Shaping a nanobody against a Streptomyces glutaredoxin domain

How does a binder grip a surface where small alanines lie beside bulky aromatic rings, exposed backbone and a few charges? It has to cover uneven nonpolar ground while giving partners to the polar groups it shields from water. That is the problem posed by this site on a glutaredoxin domain-containing protein from Streptomyces.

Target sequence: MLLAGVNSPPIFPRSISALEAQRRSAADGRPVVFWRPGCKYCVRLRIRLGRSARQVHWVNIWRDPAGSAAVRAANDGNETVPTVIVAGWPHTNPDPAWMREQLSRSA

Starting nanobody sequence: QWQLVESGGGLVQAGGSLRLSCTASGFTISNYFMGWYRQTAGNEREWVAFIYTRGYTIYADSVKGRFTISRDNAKNTVYLQMNSLKPEDTAVYYCAARRKGYTPGPVYWGQGTPVTVSS

Every complex here is a computed model, and every outcome is a prediction drawn from such models, not a measurement. Numbering runs sequentially along each chain and follows no antibody scheme. All substitutions are in the binder, and each design is built on and compared with the current lead, initially the starting nanobody.

1. Q: In CDR3, Ala97 grazes target Trp89 and Val107 rests against it. What follows from Ala97→Met with Val107→Tyr? A: The pair is expected to hurt greatly. No reliable binding pose emerges, so the new contacts are unknown. Two larger side chains may crowd the space around target Trp89.

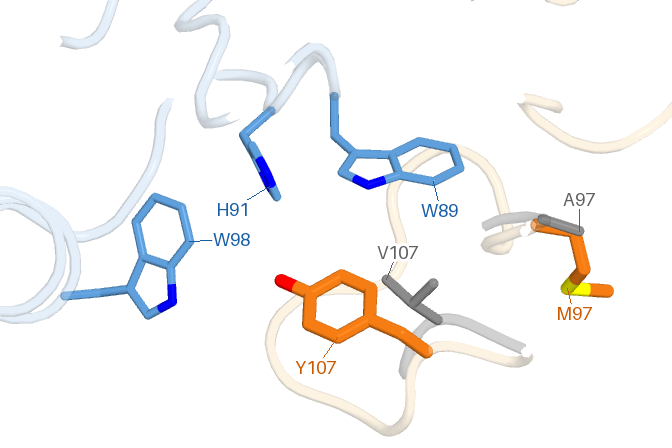
Val107→Tyr and Ala97→Met are overlaid on the earlier pose near target Trp89, His91 and Trp98, with old side chains gray, new ones orange and target residues blue. Only one of the repeated predictions is pictured each time, with dashes for its possible hydrogen bonds; the text counts only contacts that most of the models share.

2. Q: Ile58 in CDR2 brushes target Gln22, and Pro104 in CDR3 brushes target Trp98. How do Ile58→Pro and Pro104→Leu fare? A: They are expected to hurt badly, and the binder finds no convincing placement. Since the old contacts are slight, the cause may lie in the backbone, which proline constrains.

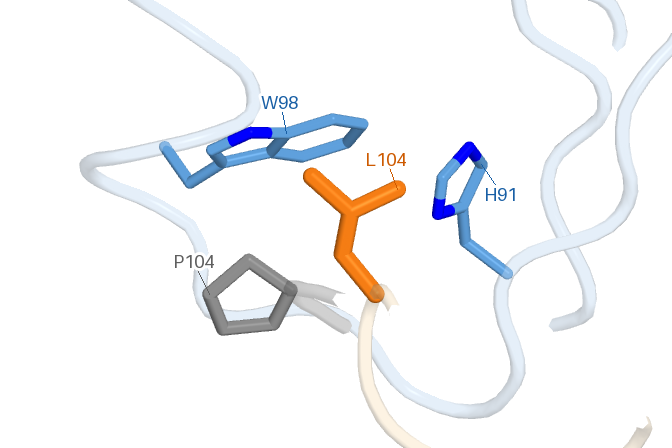
Pro104→Leu is shown with target His91 and Trp98.

3. Q: Met34 in CDR1 scarcely reaches target Trp89, while Thr103 in CDR3 lies against target His91 and Trp98 and hydrogen-bonds to the histidine. What about Met34→Leu with Thr103→Ser? A: This is expected to make little difference, and the current lead stays. Leu34 remains marginal and Ser103 holds no lasting contact, suggesting that these threonine contacts contribute little here.

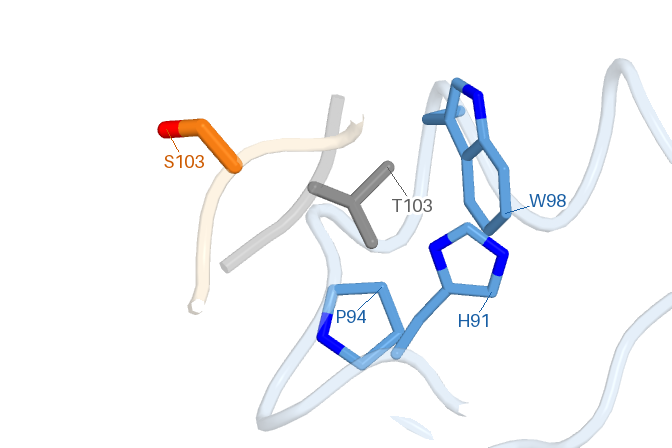
Thr103→Ser appears beside target His91, Pro94 and Trp98.

4. Q: Thr53 in CDR2 only skims target Asp76, as Pro104 does target Trp98. What do Thr53→Ser and Pro104→Tyr do? A: Together they are expected to help greatly, and this design becomes the current lead. Ser53 settles against target Ala73, hydrogen-bonding to its backbone and to target Asp76. Tyr104 covers target Pro94 and Trp98 and hydrogen-bonds to both the backbone and side chain of target Asp95. Binder Tyr52 and Thr103 gain hydrogen bonds to target backbone, though some packing against target Ala74 and Asp76 is lost. Tyrosine plausibly suits its patch by offering a ring to the rings and a hydroxyl to the aspartate, but neither substitution is tested alone.

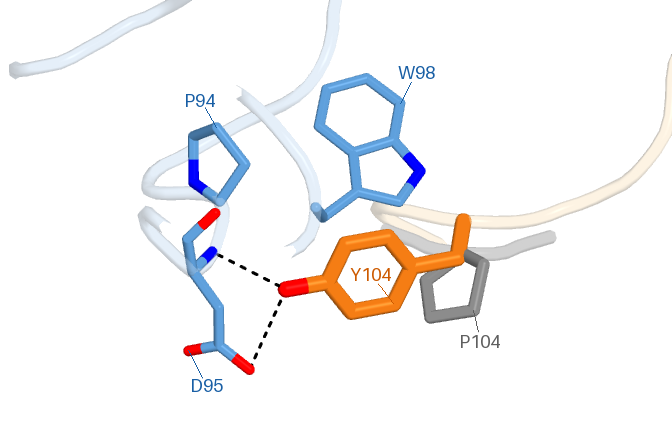
Pro104→Tyr is shown with target Pro94, Asp95 and Trp98.

5. Q: Phe50 in CDR2 lies across target Ala87, Gly88 and Trp89, and Ala96 in CDR3 meets the same tryptophan. How does Phe50→Tyr with Ala96→Ile compare? A: It is expected to hurt severely, leaving no dependable complex. A snug fit here may have no room for an added hydroxyl, a branched side chain, or both.

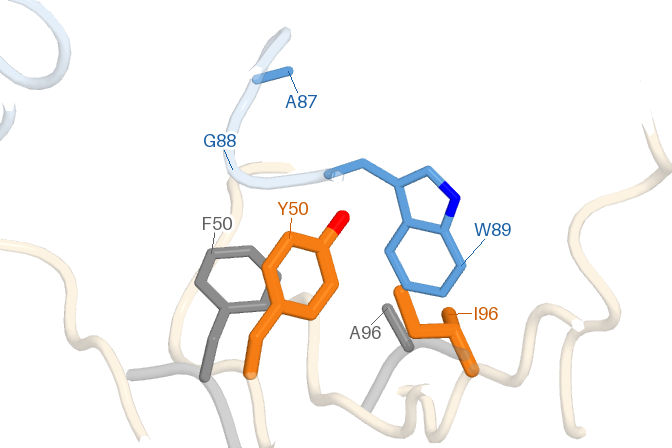
Phe50→Tyr and Ala96→Ile appear with target Ala87, Gly88 and Trp89.

6. Q: Ala96 sits against target Trp89, which Ala97 only grazes. What comes of Ala96→Leu and Ala97→Ile? A: These substitutions are expected to hurt greatly. The pose is uncertain, but the result fits the idea that small residues at the base of CDR3 leave space for the target's indole ring.

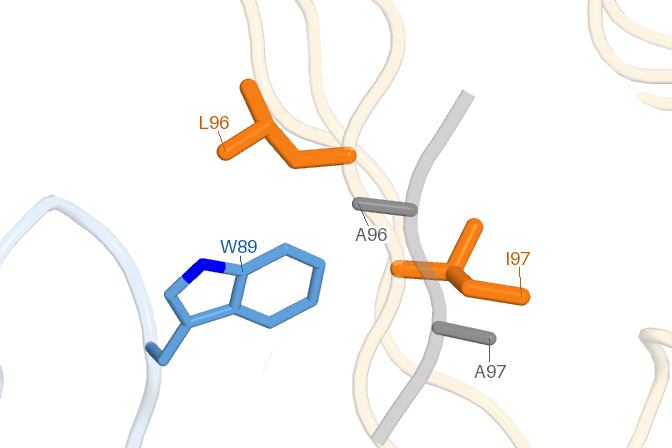
Ala96→Leu and Ala97→Ile are drawn beside target Trp89.

7. Q: Phe33 in CDR1 contacts target Ala74, Trp89 and Pro90, and Phe50 covers target Ala87 through Trp89. What is the effect of Phe33→Trp with Phe50→Tyr? A: The combination is expected to hurt badly, with no trustworthy pose. Both positions stay aromatic, so ring size or polarity probably matters at one or both.

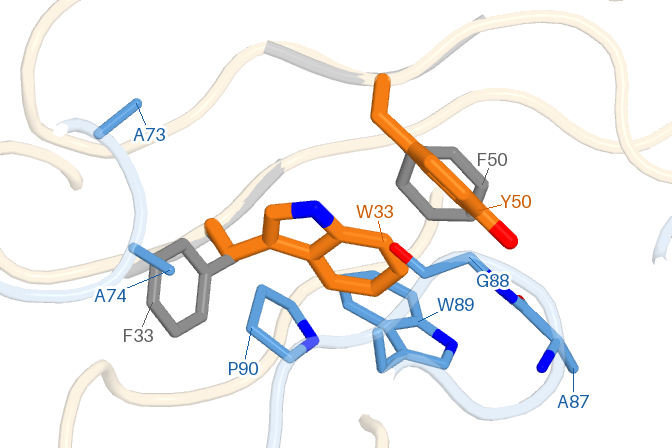
Phe33→Trp and Phe50→Tyr are overlaid on the earlier pose near target Ala74, Gly88, Trp89 and Pro90.

8. Q: In CDR2, Arg54 brushes target Asp76 and Gly77, while Tyr56 lies on the target's helical Ala69, Ala70 and Ala73. What happens with Arg54→Gly and Tyr56→Asn? A: They are expected to hurt severely, and the binder cannot be placed with confidence. Asparagine may cover the alanine methyl groups poorly, and glycine may loosen the loop.

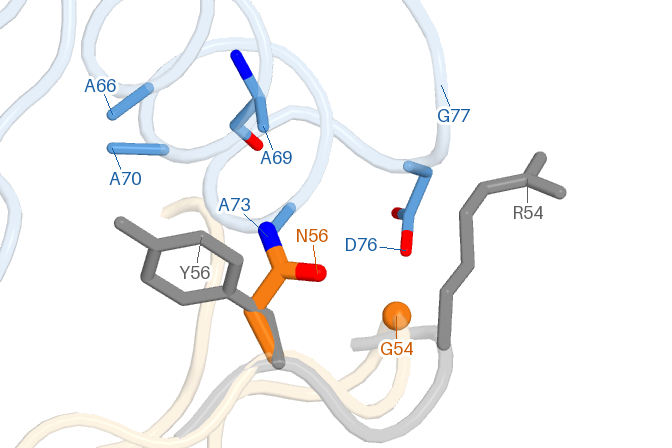
Tyr56→Asn and Arg54→Gly are overlaid on the earlier pose near target Ala69, Ala70, Ala73 and Asp76.

9. Q: Arg98 in CDR3 leans on target Trp89 and His91 and hydrogen-bonds to the backbone of target Pro90, whereas Met34 hardly meets the tryptophan. How do Met34→Phe and Arg98→Trp fare? A: The change is expected to hurt greatly, and no clear pose results. Rigid tryptophan may fail to reproduce arginine's reach to the backbone, or phenylalanine may strain the nanobody's core.

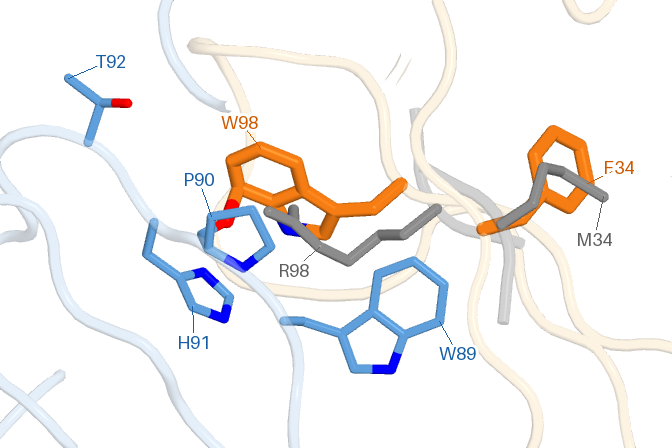
Arg98→Trp and Met34→Phe appear with target Trp89, Pro90, His91 and Thr92.

10. Q: Tyr56 covers the target's helical alanines, and Val107 touches target Trp89. What about Tyr56→Phe with Val107→Leu? A: Conservative as they are, they are expected to hurt badly. Without a reliable pose, contacts cannot show whether the missing hydroxyl or the longer aliphatic side chain is responsible.

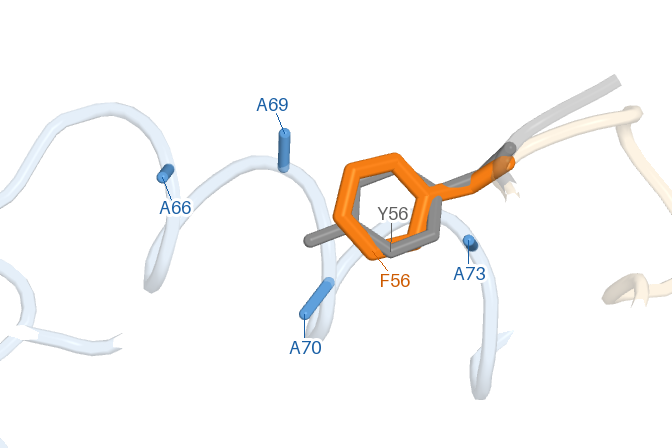
Tyr56→Phe is shown with target Ala66, Ala69, Ala70 and Ala73.

11. Q: Phe50 rests on target Ala87 through Trp89, and Tyr56 on the target helix. What follows from Phe50→Ser and Tyr56→His? A: This pairing is expected to hurt severely and yields no convincing complex. Smaller, more polar residues probably cover these nonpolar patches less well.

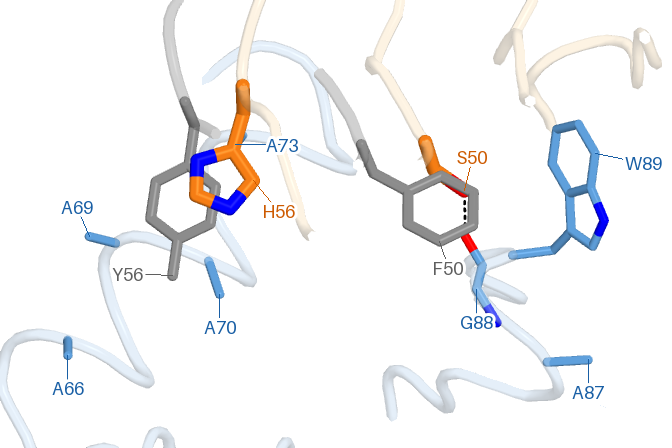
Tyr56→His and Phe50→Ser appear with target Ala69, Ala70, Ala73, Ala87, Gly88 and Trp89.

12. Q: Phe50 spans target Ala87 through Trp89, while Arg54 skims target Asp76 and Gly77. How does Phe50→Leu with Arg54→Asn compare? A: It is expected to hurt, though less drastically. Leu50 keeps target Gly88 and Trp89 but loses Ala87. Asn54 now touches target Ala73, which binder Ser53 releases. Leucine may be a partial stand-in for the flat ring, although the rearranged CDR2 contacts cloud that reading.

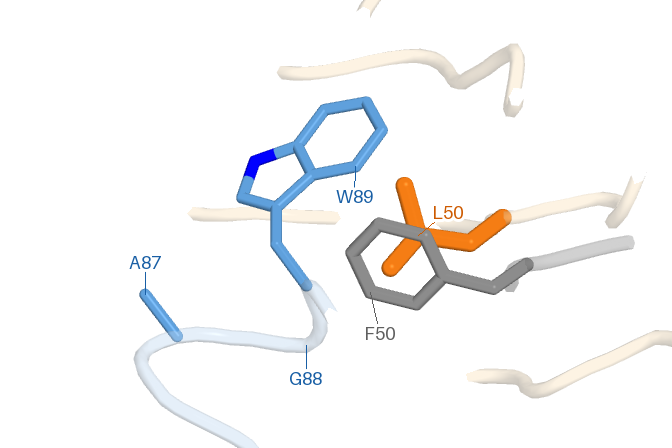
Phe50→Leu is drawn beside target Ala87, Gly88 and Trp89.

13. Q: Ser53 touches target Ala73 and hydrogen-bonds to it and to target Asp76, while nearby Gly55 has no stable target contact. What do Ser53→Gly and Gly55→Asp do? A: They are expected to help, and both join Tyr104 in the current lead. Gly53 gives up the hydrogen bonds and merely grazes target Ala73, Asp55 holds no lasting contact, and binder Tyr52 newly reaches target Ile85. These contacts do not readily explain the gain. The CDR2 turn may simply adopt a more comfortable shape.

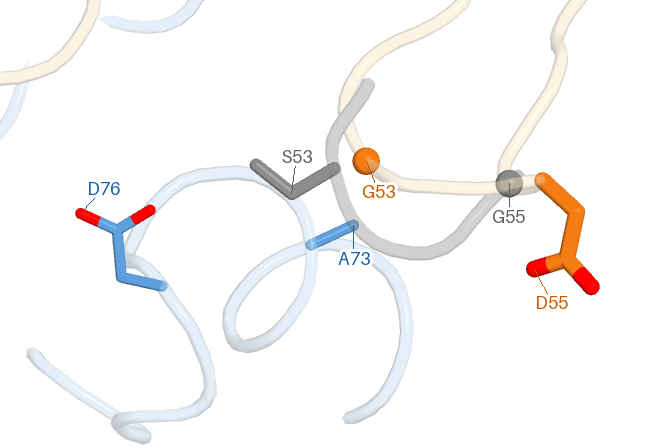
Ser53→Gly and Gly55→Asp are shown with target Ala73 and Asp76.

14. Q: Tyr52 in CDR2 contacts target Ala73, Ile85 and Pro90 and hydrogen-bonds to the backbone of target Gly88. Tyr104 engages target Pro94, Asp95 and Trp98. What comes of Tyr52→Gln with Tyr104→Trp? A: Replacing both is expected to hurt greatly, and the pose becomes unreliable. Glutamine probably cannot fill the space between helix and strands, and tryptophan lacks tyrosine's hydroxyl.

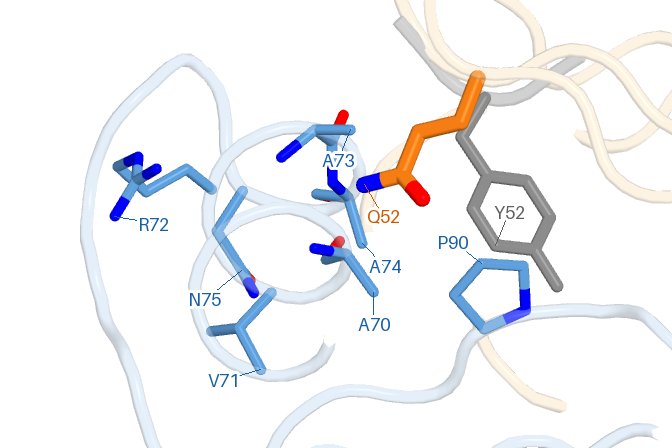
Tyr52→Gln is overlaid on the earlier pose near target Ala70, Ala73, Ala74 and Pro90.

15. Q: Gly53 grazes target Ala73, and Tyr104 covers target Pro94 and Trp98 while bonding to target Asp95. How do Gly53→Pro and Tyr104→Val fare? A: They are expected to hurt badly. Pro53 makes no stable contact, and Val104 touches target His91 and Trp98 but loses Pro94 and Asp95. Binder Thr103 also loses its hydrogen bonds to target His91 and Thr92. Valine is likely too short and nonpolar here, and proline may distort CDR2.

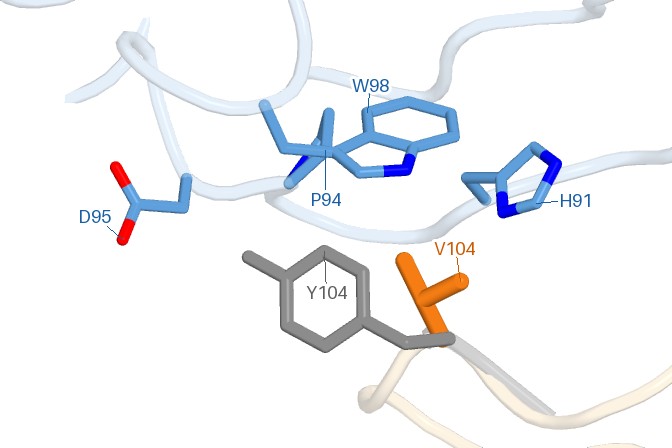
Tyr104→Val appears with target His91, Pro94, Asp95 and Trp98.

16. Q: Phe33 sits against target Ala74, Trp89 and Pro90, and Tyr104 meets target Pro94, Asp95 and Trp98. What is the effect of Phe33→Tyr with Tyr104→Asp? A: The pair is expected to hurt severely. Tyr33 keeps its packing and adds a hydrogen bond to the backbone of target Ala74, but Asp104 retains only target Trp98. Position 104 is the likelier cause, since it loses a ring and brings negative charge near target Asp95.

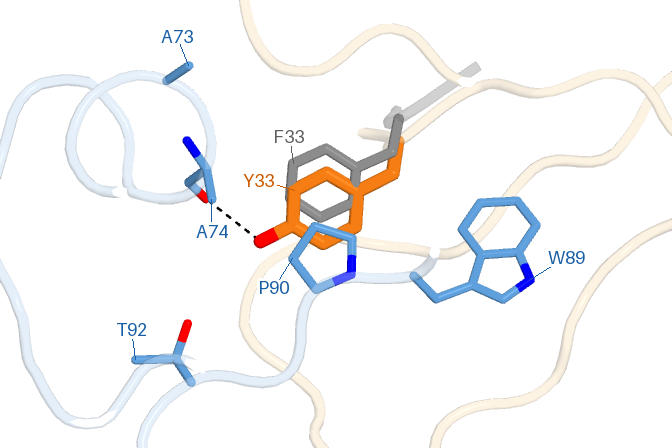
Phe33→Tyr is shown with target Ala74, Trp89 and Pro90.

17. Q: With Phe33 and Tyr104 making those same contacts, what happens with Phe33→Ser and Tyr104→His? A: These too are expected to hurt greatly. Ser33 keeps only target Trp89, while His104 covers target Pro94 and Trp98 without bonding to Asp95. Both the reduced packing and the missing hydrogen bonds may contribute.

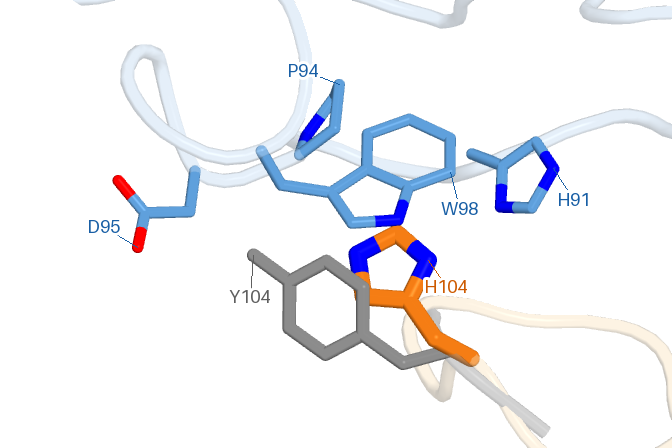
Tyr104→His is drawn with target His91, Pro94, Asp95 and Trp98.

The best design overall is design 13, which differs from the start by Thr53→Gly, Gly55→Asp and Pro104→Tyr. Together these are expected to help greatly, and the interface is modelled with confidence.

Final sequence: QWQLVESGGGLVQAGGSLRLSCTASGFTISNYFMGWYRQTAGNEREWVAFIYGRDYTIYADSVKGRFTISRDNAKNTVYLQMNSLKPEDTAVYYCAARRKGYTYGPVYWGQGTPVTVSS

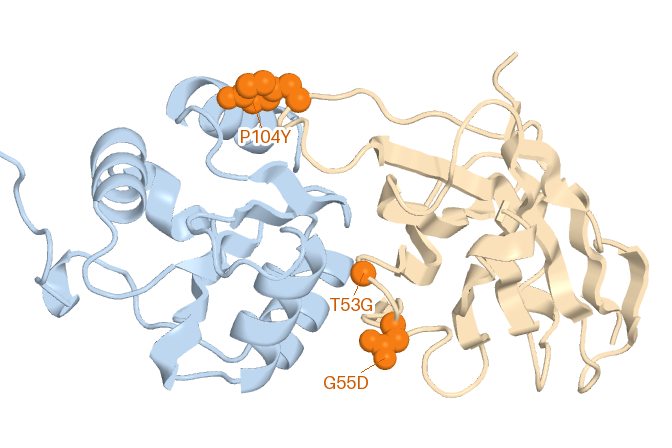
The whole final complex has the target in pale blue and the binder in pale orange, with side chains that differ from the start as orange spheres.

The predictions favor a binder that closely surrounds target Trp89. That means phenylalanines at binder positions 33 and 50, a small Ala96, a compact Val107, and hydrogen bonds to nearby target backbone from Arg98 and framework Tyr37. They also favor Tyr52 and Tyr56 over the target's alanine-rich helix, and Tyr104, which combines packing against target Pro94 and Trp98 with hydrogen bonds to target Asp95. The CDR2 turn does best with Gly53 and Asp55, despite their scant contact.

Because substitutions come in pairs, these individual preferences remain inferences. The predictions argue against adding bulk around target Trp89, exchanging interface rings for small or polar residues, and putting proline at binder position 53 or 58.